Q: The target is a DUF2969 domain-containing protein from Streptococcus: MSKKDKKITVEIVEGKVNLSNSEVNGFQLKIGRKVIGSIVEMDEKFAVVQNNDVLSFHKSMDLAVSNIIEKYNLNH

The starting antibody Fv, numbered sequentially along each chain: VH: QVQLLQSGAELVRPGSSVKISCKASGYTFTDYKMHWVKQRPGQGLEWIGQIDPEDGETHYNGNFRDKATLTADKSSSTAYMHLSSLTSEDSAVYFCARLVTGLDADDYWGQGTLVTVSA VL: DIQMTQSPASLSVSVGETVTITCRASENIYMFLIWYQQKQGKSPQLLVYATDKLADGVPSRFSGSGSGTQYSLKINSLQSEDFGSYYCQHNLGYRRTFGAGTKLEIK

Here is the predicted structure of the unmutated complex.
Amino acid sequence: MSKKDKKITVEIVEGKVNLSNSEVNGFQLKIGRKVIGSIVEMDEKFAVVQNNDVLSFHKSMDLAVSNIIEKYNLNH
Amino acid sequence: QVQLLQSGAELVRPGSSVKISCKASGYTFTDYKMHWVKQRPGQGLEWIGQIDPEDGETHYNGNFRDKATLTADKSSSTAYMHLSSLTSEDSAVYFCARLVTGLDADDYWGQGTLVTVSA
Amino acid sequence: DIQMTQSPASLSVSVGETVTITCRASENIYMFLIWYQQKQGKSPQLLVYATDKLADGVPSRFSGSGSGTQYSLKINSLQSEDFGSYYCQHNLGYRRTFGAGTKLEIK
């Protein structure tokens, strides 16, 4: 765990998300300045997006957020 | 082990000020934010604010912006809260705490400092 | 600031009963919800973080649940050591807000 991560404050902000070489409206989960995951609502689902690609779909915003947090905790 | 040791009880007059200390040990002081919480006798918990001891950045509950000032001294691993223009509404126990972030489970509280404002 | 509305304010129950305490947030807090227990004269103690994750040493009779703006703490088969005050708190973003608290008393 890096020293920066010990001061964790999670924010969820609206913003542009890169998906399929386009910018779309969505949400970013942030710790400080670091974006740890992005979410785009499409077809009544919530897509977790990384590096221009959809990684997973979730039925609610809460589940998408939880997915990003769990992946972050596993890798840190 | 992590310990947060607060300064002793204060008996003060209305209109004065008080400065409460919170000495941290058992961890790297500048790696974690320090929070402050108010509890009036027989009442609930009220979050006052937080400070990042590394750079002094603060965030306050709006109800406390003109009441509390948070500072930290890196060399002594001590956080401070200054309360100004004291009234009877400020009579309370004040806690410092290193609070869980929602990404980990670490939670540590000081023992509390009683402040009594009496004419 | 996100407001937390906690209920009930107090509850008188017997050992062995099941208790549910609720908190409502004024806006979505995305499961960034914490529960504290406080005994009189003591500092608060963490029970639950991230809505449903028990802190170390907390008995399994405690459980948290919820999503969006609605959250609950459930105590199954209440024990005598469980009475005291309970507080929810959100920790989404830089500011935190406590609920007003629930005082749990033995009937």

A: Every structure and outcome here is a computed prediction, untested by experiment.

Q: Round one is heavy-chain p.Thr30Val/light-chain p.Tyr30Ile. Thr30 makes a backbone hydrogen bond to target Lys7, and Tyr30 rests on target Ile12, Met61 and Val65. What is the predicted effect on binding?

A: Decline. No reliable pose emerges. Isoleucine may cover that hydrophobic patch less fully than a ring, though either substitution could be responsible.

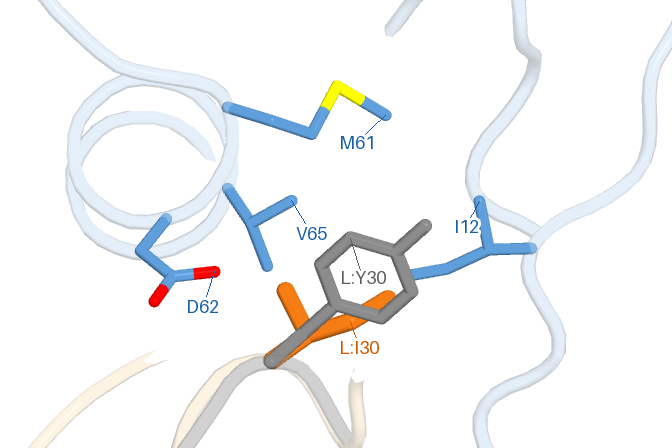
Light-chain p.Tyr30Ile overlaid on the starting pose near Ile12, Met61 and Val65, with the old side chain gray, the new orange and target residues blue. Each close-up shows one of several predicted models, with close polar atoms joined by dashes; the text counts only contacts that most of the models share.

Q: Might heavy-chain p.Lys33Tyr/light-chain p.Met31Tyr be expected to bind more poorly? Lys33 hydrogen-bonds to target Thr9, and Met31 touches target Asp62.

A: Yes, poorer binding is expected. The placement is too uncertain for contacts to explain why. The starting design remains the template, meaning the best so far.

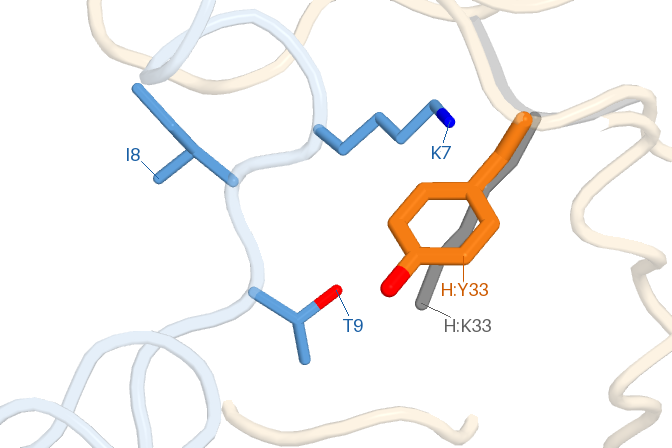
Heavy-chain p.Lys33Tyr beside target Lys7, Ile8 and Thr9.

Q: In the light chain, Asn28 only grazes target Asp62, and Arg96 has no stable target contact. Keep or toss p.Asn28Arg/p.Arg96Leu?

A: Keep; predicted binding improves, and this becomes the template. Arg28, in CDR-L1, forms a salt bridge with Asp62, while Leu96 makes no lasting contact. The charge pair is the likelier cause, though Leu96 could help indirectly.

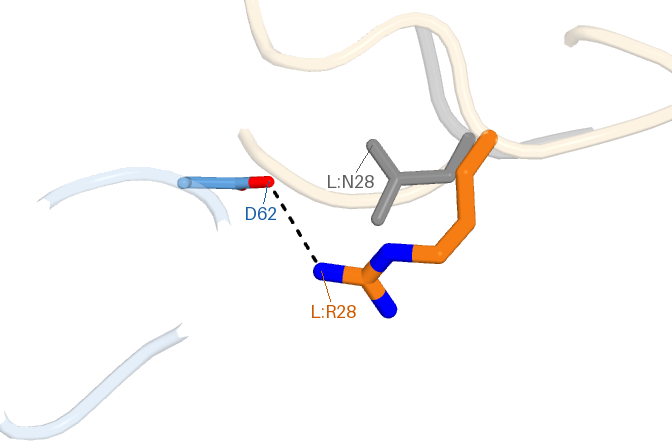
Light-chain p.Asn28Arg beside target Asp62.

Q: Could heavy-chain p.Leu103Tyr/light-chain p.Tyr30His cost some grip? Leu103, in CDR-H3, contacts target Ile8, Ile69 and Asn73; Tyr30 covers target Ile12, Met61 and Val65.

A: Yes, the predicted grip loosens greatly, with no dependable pose. Histidine may be too small and polar for that patch, but its effect is not separated from Tyr103's.

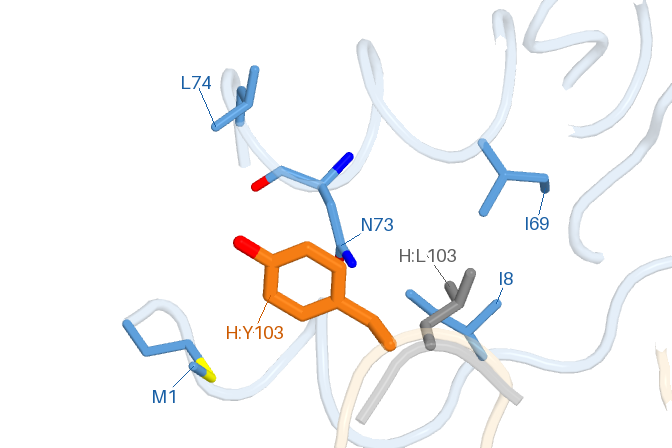
Heavy-chain p.Leu103Tyr overlaid on the template's pose near target Ile8, Ile69 and Asn73.

Q: Can heavy-chain p.Thr30Gly/light-chain p.Leu92Val out-bind the template? Thr30 has its backbone bond to target Lys7, and Leu92 leans on target Ile12.

A: No, it is predicted to fall far short, and its position is unresolved. Glycine may loosen CDR-H1, or the shorter valine may fit Ile12 poorly.

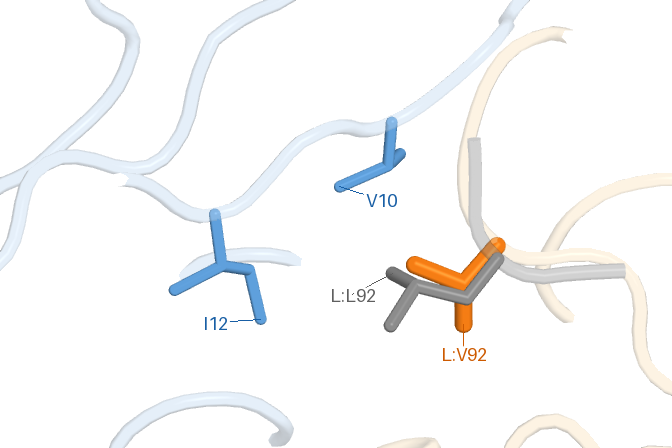
Light-chain p.Leu92Val overlaid on the template's pose near target Val10 and Ile12.

Q: Tell me what light-chain p.Met31Leu/p.Phe32Ile does to affinity. Met31 meets target Asp62, and Phe32 sits against target Val10 and Ile69.

A: It lowers predicted affinity sharply, leaving no credible pose. Isoleucine perhaps cannot span those two hydrophobic residues as the ring does, although Leu31 may also contribute.

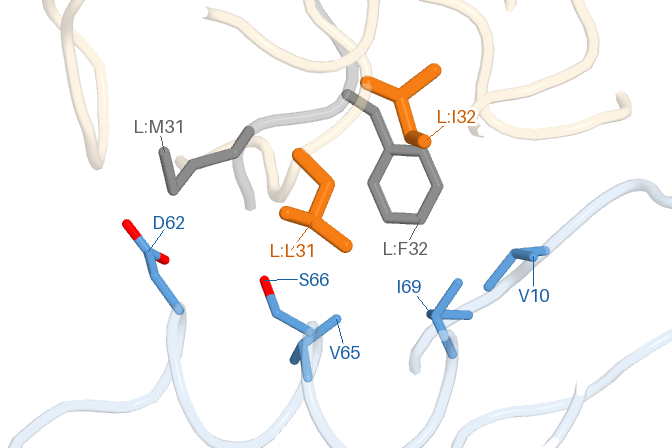
Light-chain p.Met31Leu/p.Phe32Ile overlaid on the template's pose near target Val10, Asp62 and Ile69.

Q: Light-chain p.Arg28Asn/p.Met31Tyr changes two contacts with target Asp62: Arg28's salt bridge and Met31's packing. How would you sum up the predicted effect?

A: Steep decline. The pose is uncertain, but asparagine has no charge to pair with Asp62, which plausibly matters.

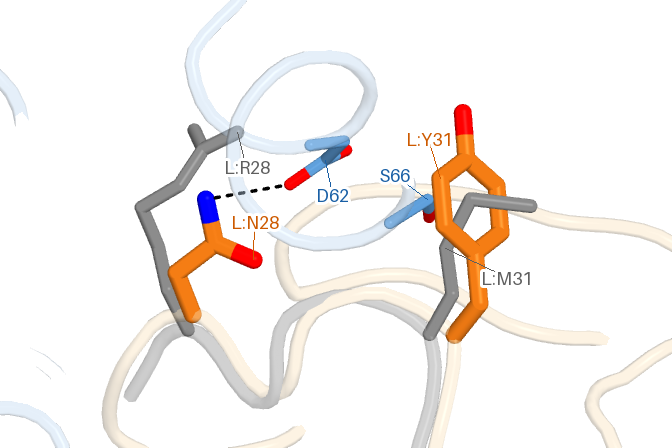
Light-chain p.Arg28Asn/p.Met31Tyr beside target Asp62 and Ser66.

Q: Might heavy-chain p.Lys33Tyr/light-chain p.Met31Tyr bind more poorly than the present template? Here Lys33 touches target Lys7 and bonds to Thr9, while Met31 lies against target Asp62.

A: No; it should bind better, and becomes the template. Tyr33 keeps the Lys7 contact but loses the hydrogen bond. Tyr31 reaches both Asp62 and target Ser66, and light-chain Tyr30 now touches Asp62 too. Broader coverage of that helix may explain the gain. The same pair lost in round two, so it appears to depend on light-chain Arg28, Leu96 or both.

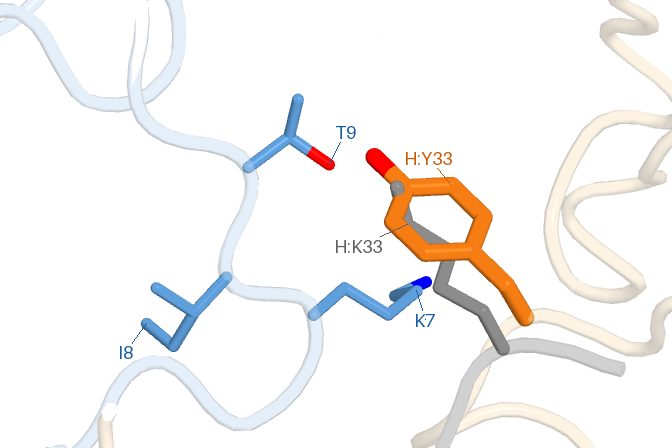
Heavy-chain p.Lys33Tyr beside target Lys7, Ile8 and Thr9.

Q: Asp52, in CDR-H2, packs and pairs its charge with target Lys7, and light-chain Leu92 contacts target Ile12. Keep or toss heavy-chain p.Asp52Val/light-chain p.Leu92Val?

A: Toss; predicted binding is far worse, with no trustworthy pose. Valine cannot form the salt bridge, but Val92 also appeared in an earlier loss, so the blame is unclear.

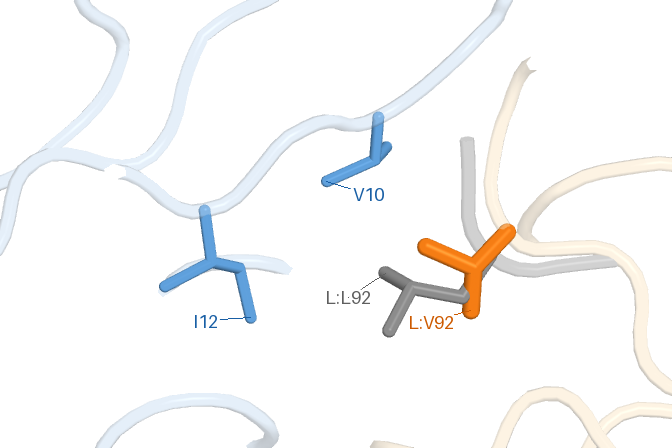
Light-chain p.Leu92Val overlaid on the template's pose near target Val10 and Ile12.

Q: Could heavy-chain p.Asp52Glu/light-chain p.Tyr31Asp weaken the hold? Asp52 bridges to target Lys7, and Tyr31 lies on target Asp62 and Ser66.

A: Yes, the modelled hold is much weaker. Glu52 preserves the salt bridge, and heavy-chain Asp31 gains a backbone hydrogen bond to Lys7. However, light-chain Asp31 puts a negative charge near Asp62, so repulsion and the missing ring are likely causes.

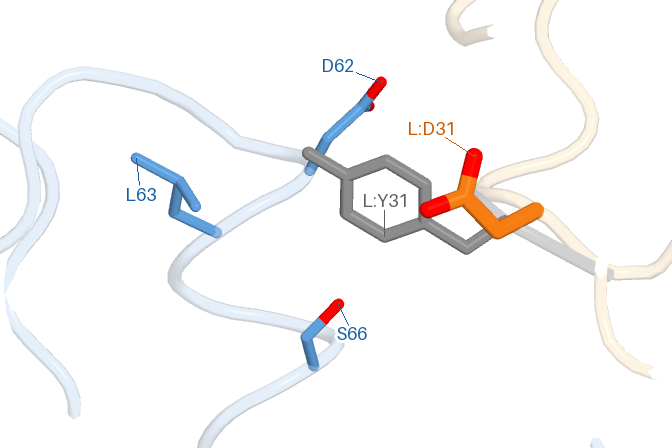
Light-chain p.Tyr31Asp beside target Asp62, Leu63 and Ser66.

Q: Can heavy-chain p.Tyr33Glu/light-chain p.Leu92Gln beat the template? Tyr33 rests on target Lys7, and Leu92 on target Ile12.

A: No, it trails badly in the predictions. Glu33 touches target Ile8 and hydrogen-bonds to Thr9, while Gln92 still meets Ile12. The pose shifts: heavy-chain Gln50 also bonds to Thr9, heavy-chain Leu103 trades target Asn73 for Val10 and Ile31, and light-chain Tyr31 leaves target Asp62. The new hydrogen bonds apparently cannot offset placing polar groups where a ring and a leucine packed.

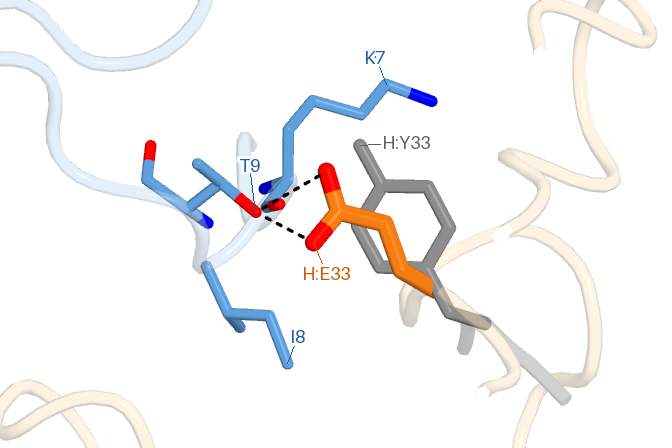
Heavy-chain p.Tyr33Glu beside target Lys7, Ile8 and Thr9.

Q: What does heavy-chain p.Tyr33Trp/p.Leu103Tyr do to affinity? Tyr33 contacts target Lys7, and Leu103 currently touches target Ile8, Tyr72 and Asn73.

A: It raises predicted affinity, giving a new template. Trp33 combines packing on Lys7 with a hydrogen bond to target Thr9, and Tyr103 lies along the target helix at Ser66, Ile69 and Glu70. Heavy-chain Asp52 and Asp55 gain salt bridges to target Lys4, and heavy-chain Glu54 meets target Lys3. Either ring could be driving this. Round four's loss now seems attributable to light-chain His30 or to that earlier template.

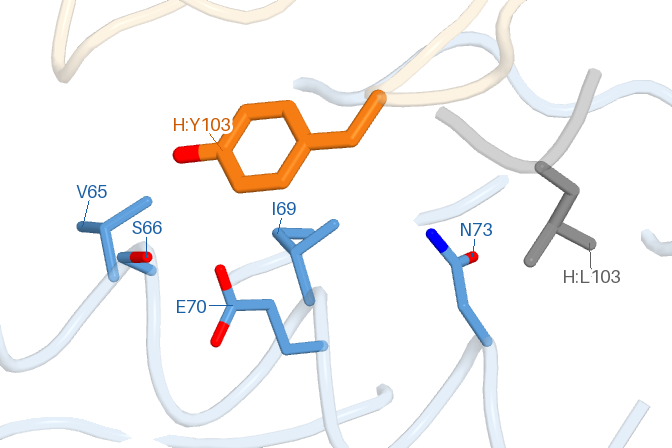
Heavy-chain p.Leu103Tyr near target Ser66, Ile69 and Glu70, with the old binder overlaid on the new pose.

Q: Heavy-chain p.Tyr103Ser/light-chain p.Leu92Ile alters the ring on target Ser66, Ile69 and Glu70 and the leucine on target Ile12. What is the predicted consequence, briefly?

A: Major decline. Ile92 still reaches Ile12, but Ser103 merely brushes target Ile8 and Asn73, and light-chain Tyr31 loses target Leu63. Heavy-chain Asp31 and Glu57 form salt bridges to target Lys6 and Arg33, respectively, but these seem not to replace the ring's packing.

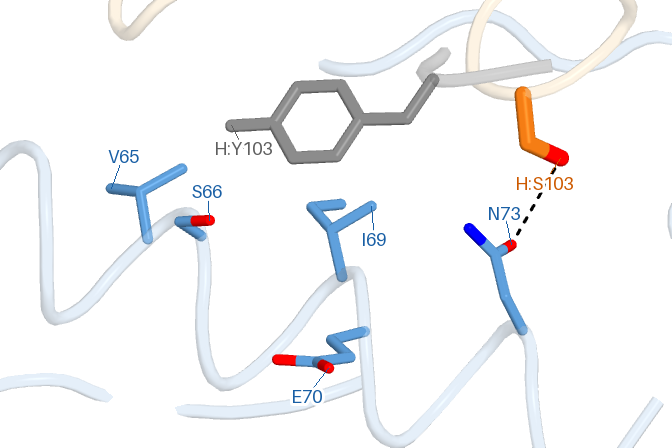
Heavy-chain p.Tyr103Ser beside target Ser66, Ile69, Glu70 and Asn73.

Q: Might light-chain p.Phe32Met/p.Gly93Asp bind less well? Phe32 contacts target Val10 and Ile69, and Gly93, in CDR-L3, bonds backbone to backbone with Val10.

A: Yes, far poorer binding is expected, without a convincing pose. Methionine lacks the flat ring, and a side chain at position 93 may disturb the backbone pairing.

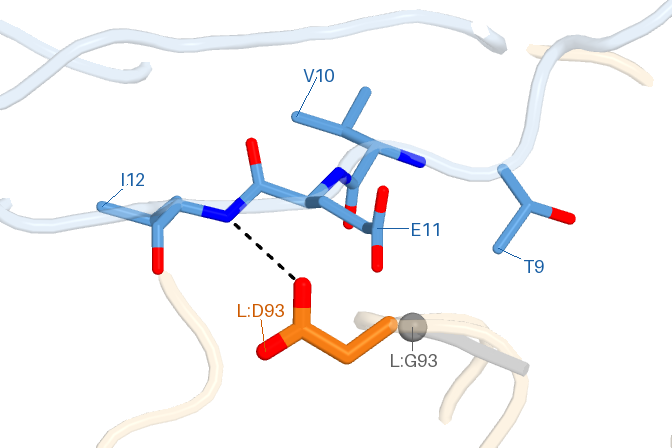
Light-chain p.Gly93Asp beside target Thr9, Val10, Glu11 and Ile12.

Q: Keep or toss light-chain p.Gly93Asp/p.Tyr94Glu? Gly93 has that bond to target Val10, and Tyr94 lies over target Thr9 and Glu11.

A: Toss; predicted binding worsens greatly, and the placement is unreliable. Two added acids near Glu11 may be repelled by it.

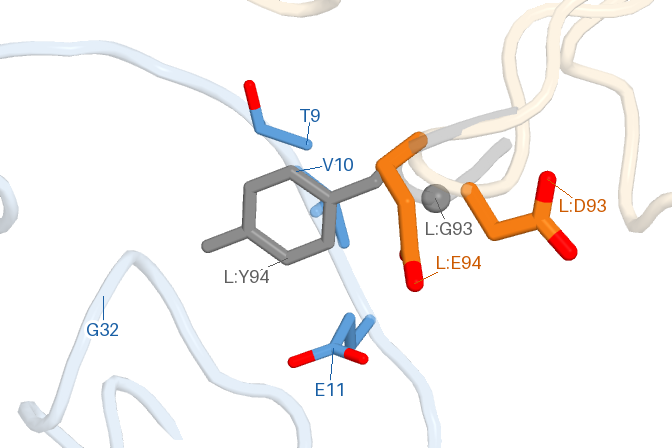
Light-chain p.Gly93Asp/p.Tyr94Glu overlaid on the template's pose near target Thr9, Val10 and Glu11.

Q: Which design is best overall?

A: The one from round twelve, with a confidently modelled interface and far better predicted binding than the start. It carries heavy-chain p.Lys33Trp/p.Leu103Tyr and light-chain p.Asn28Arg/p.Met31Tyr/p.Arg96Leu: VH: QVQLLQSGAELVRPGSSVKISCKASGYTFTDYWMHWVKQRPGQGLEWIGQIDPEDGETHYNGNFRDKATLTADKSSSTAYMHLSSLTSEDSAVYFCARLVTGYDADDYWGQGTLVTVSA VL: DIQMTQSPASLSVSVGETVTITCRASERIYYFLIWYQQKQGKSPQLLVYATDKLADGVPSRFSGSGSGTQYSLKINSLQSEDFGSYYCQHNLGYRLTFGAGTKLEIK

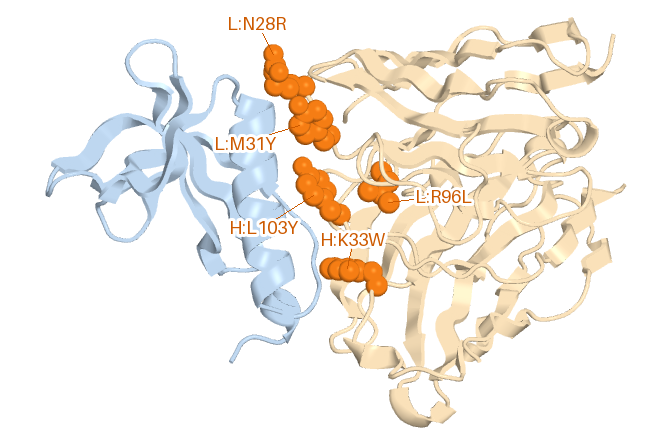
The final complex, with the target pale blue, the binder pale orange and side chains that differ from the start as orange spheres.

Q: What does this target want from a binder?

A: The predictions favor broad aromatic packing flanked by complementary charges, although paired substitutions leave each residue's share uncertain.

Along the target helix from Met61 to Glu70, they favor tyrosines at light-chain 30 and 31 and heavy-chain 103, with light-chain Arg28 pairing with target Asp62. Across target Thr9 to Ile12, they favor light-chain Phe32, Leu92 and Tyr94, with Gly93 bonding to the backbone. At the target's lysine-rich N-terminus, they favor heavy-chain Trp33 against Lys7 and Thr9, Thr30 bonding to Lys7, and the CDR-H2 acids at 52, 54, 55 and 57.

They disfavor acids near target Asp62 or Glu11, smaller or more polar replacements for the rings, and changes to light-chain Leu92 or Gly93. Extra hydrogen bonds or salt bridges do not appear to make up for lost packing.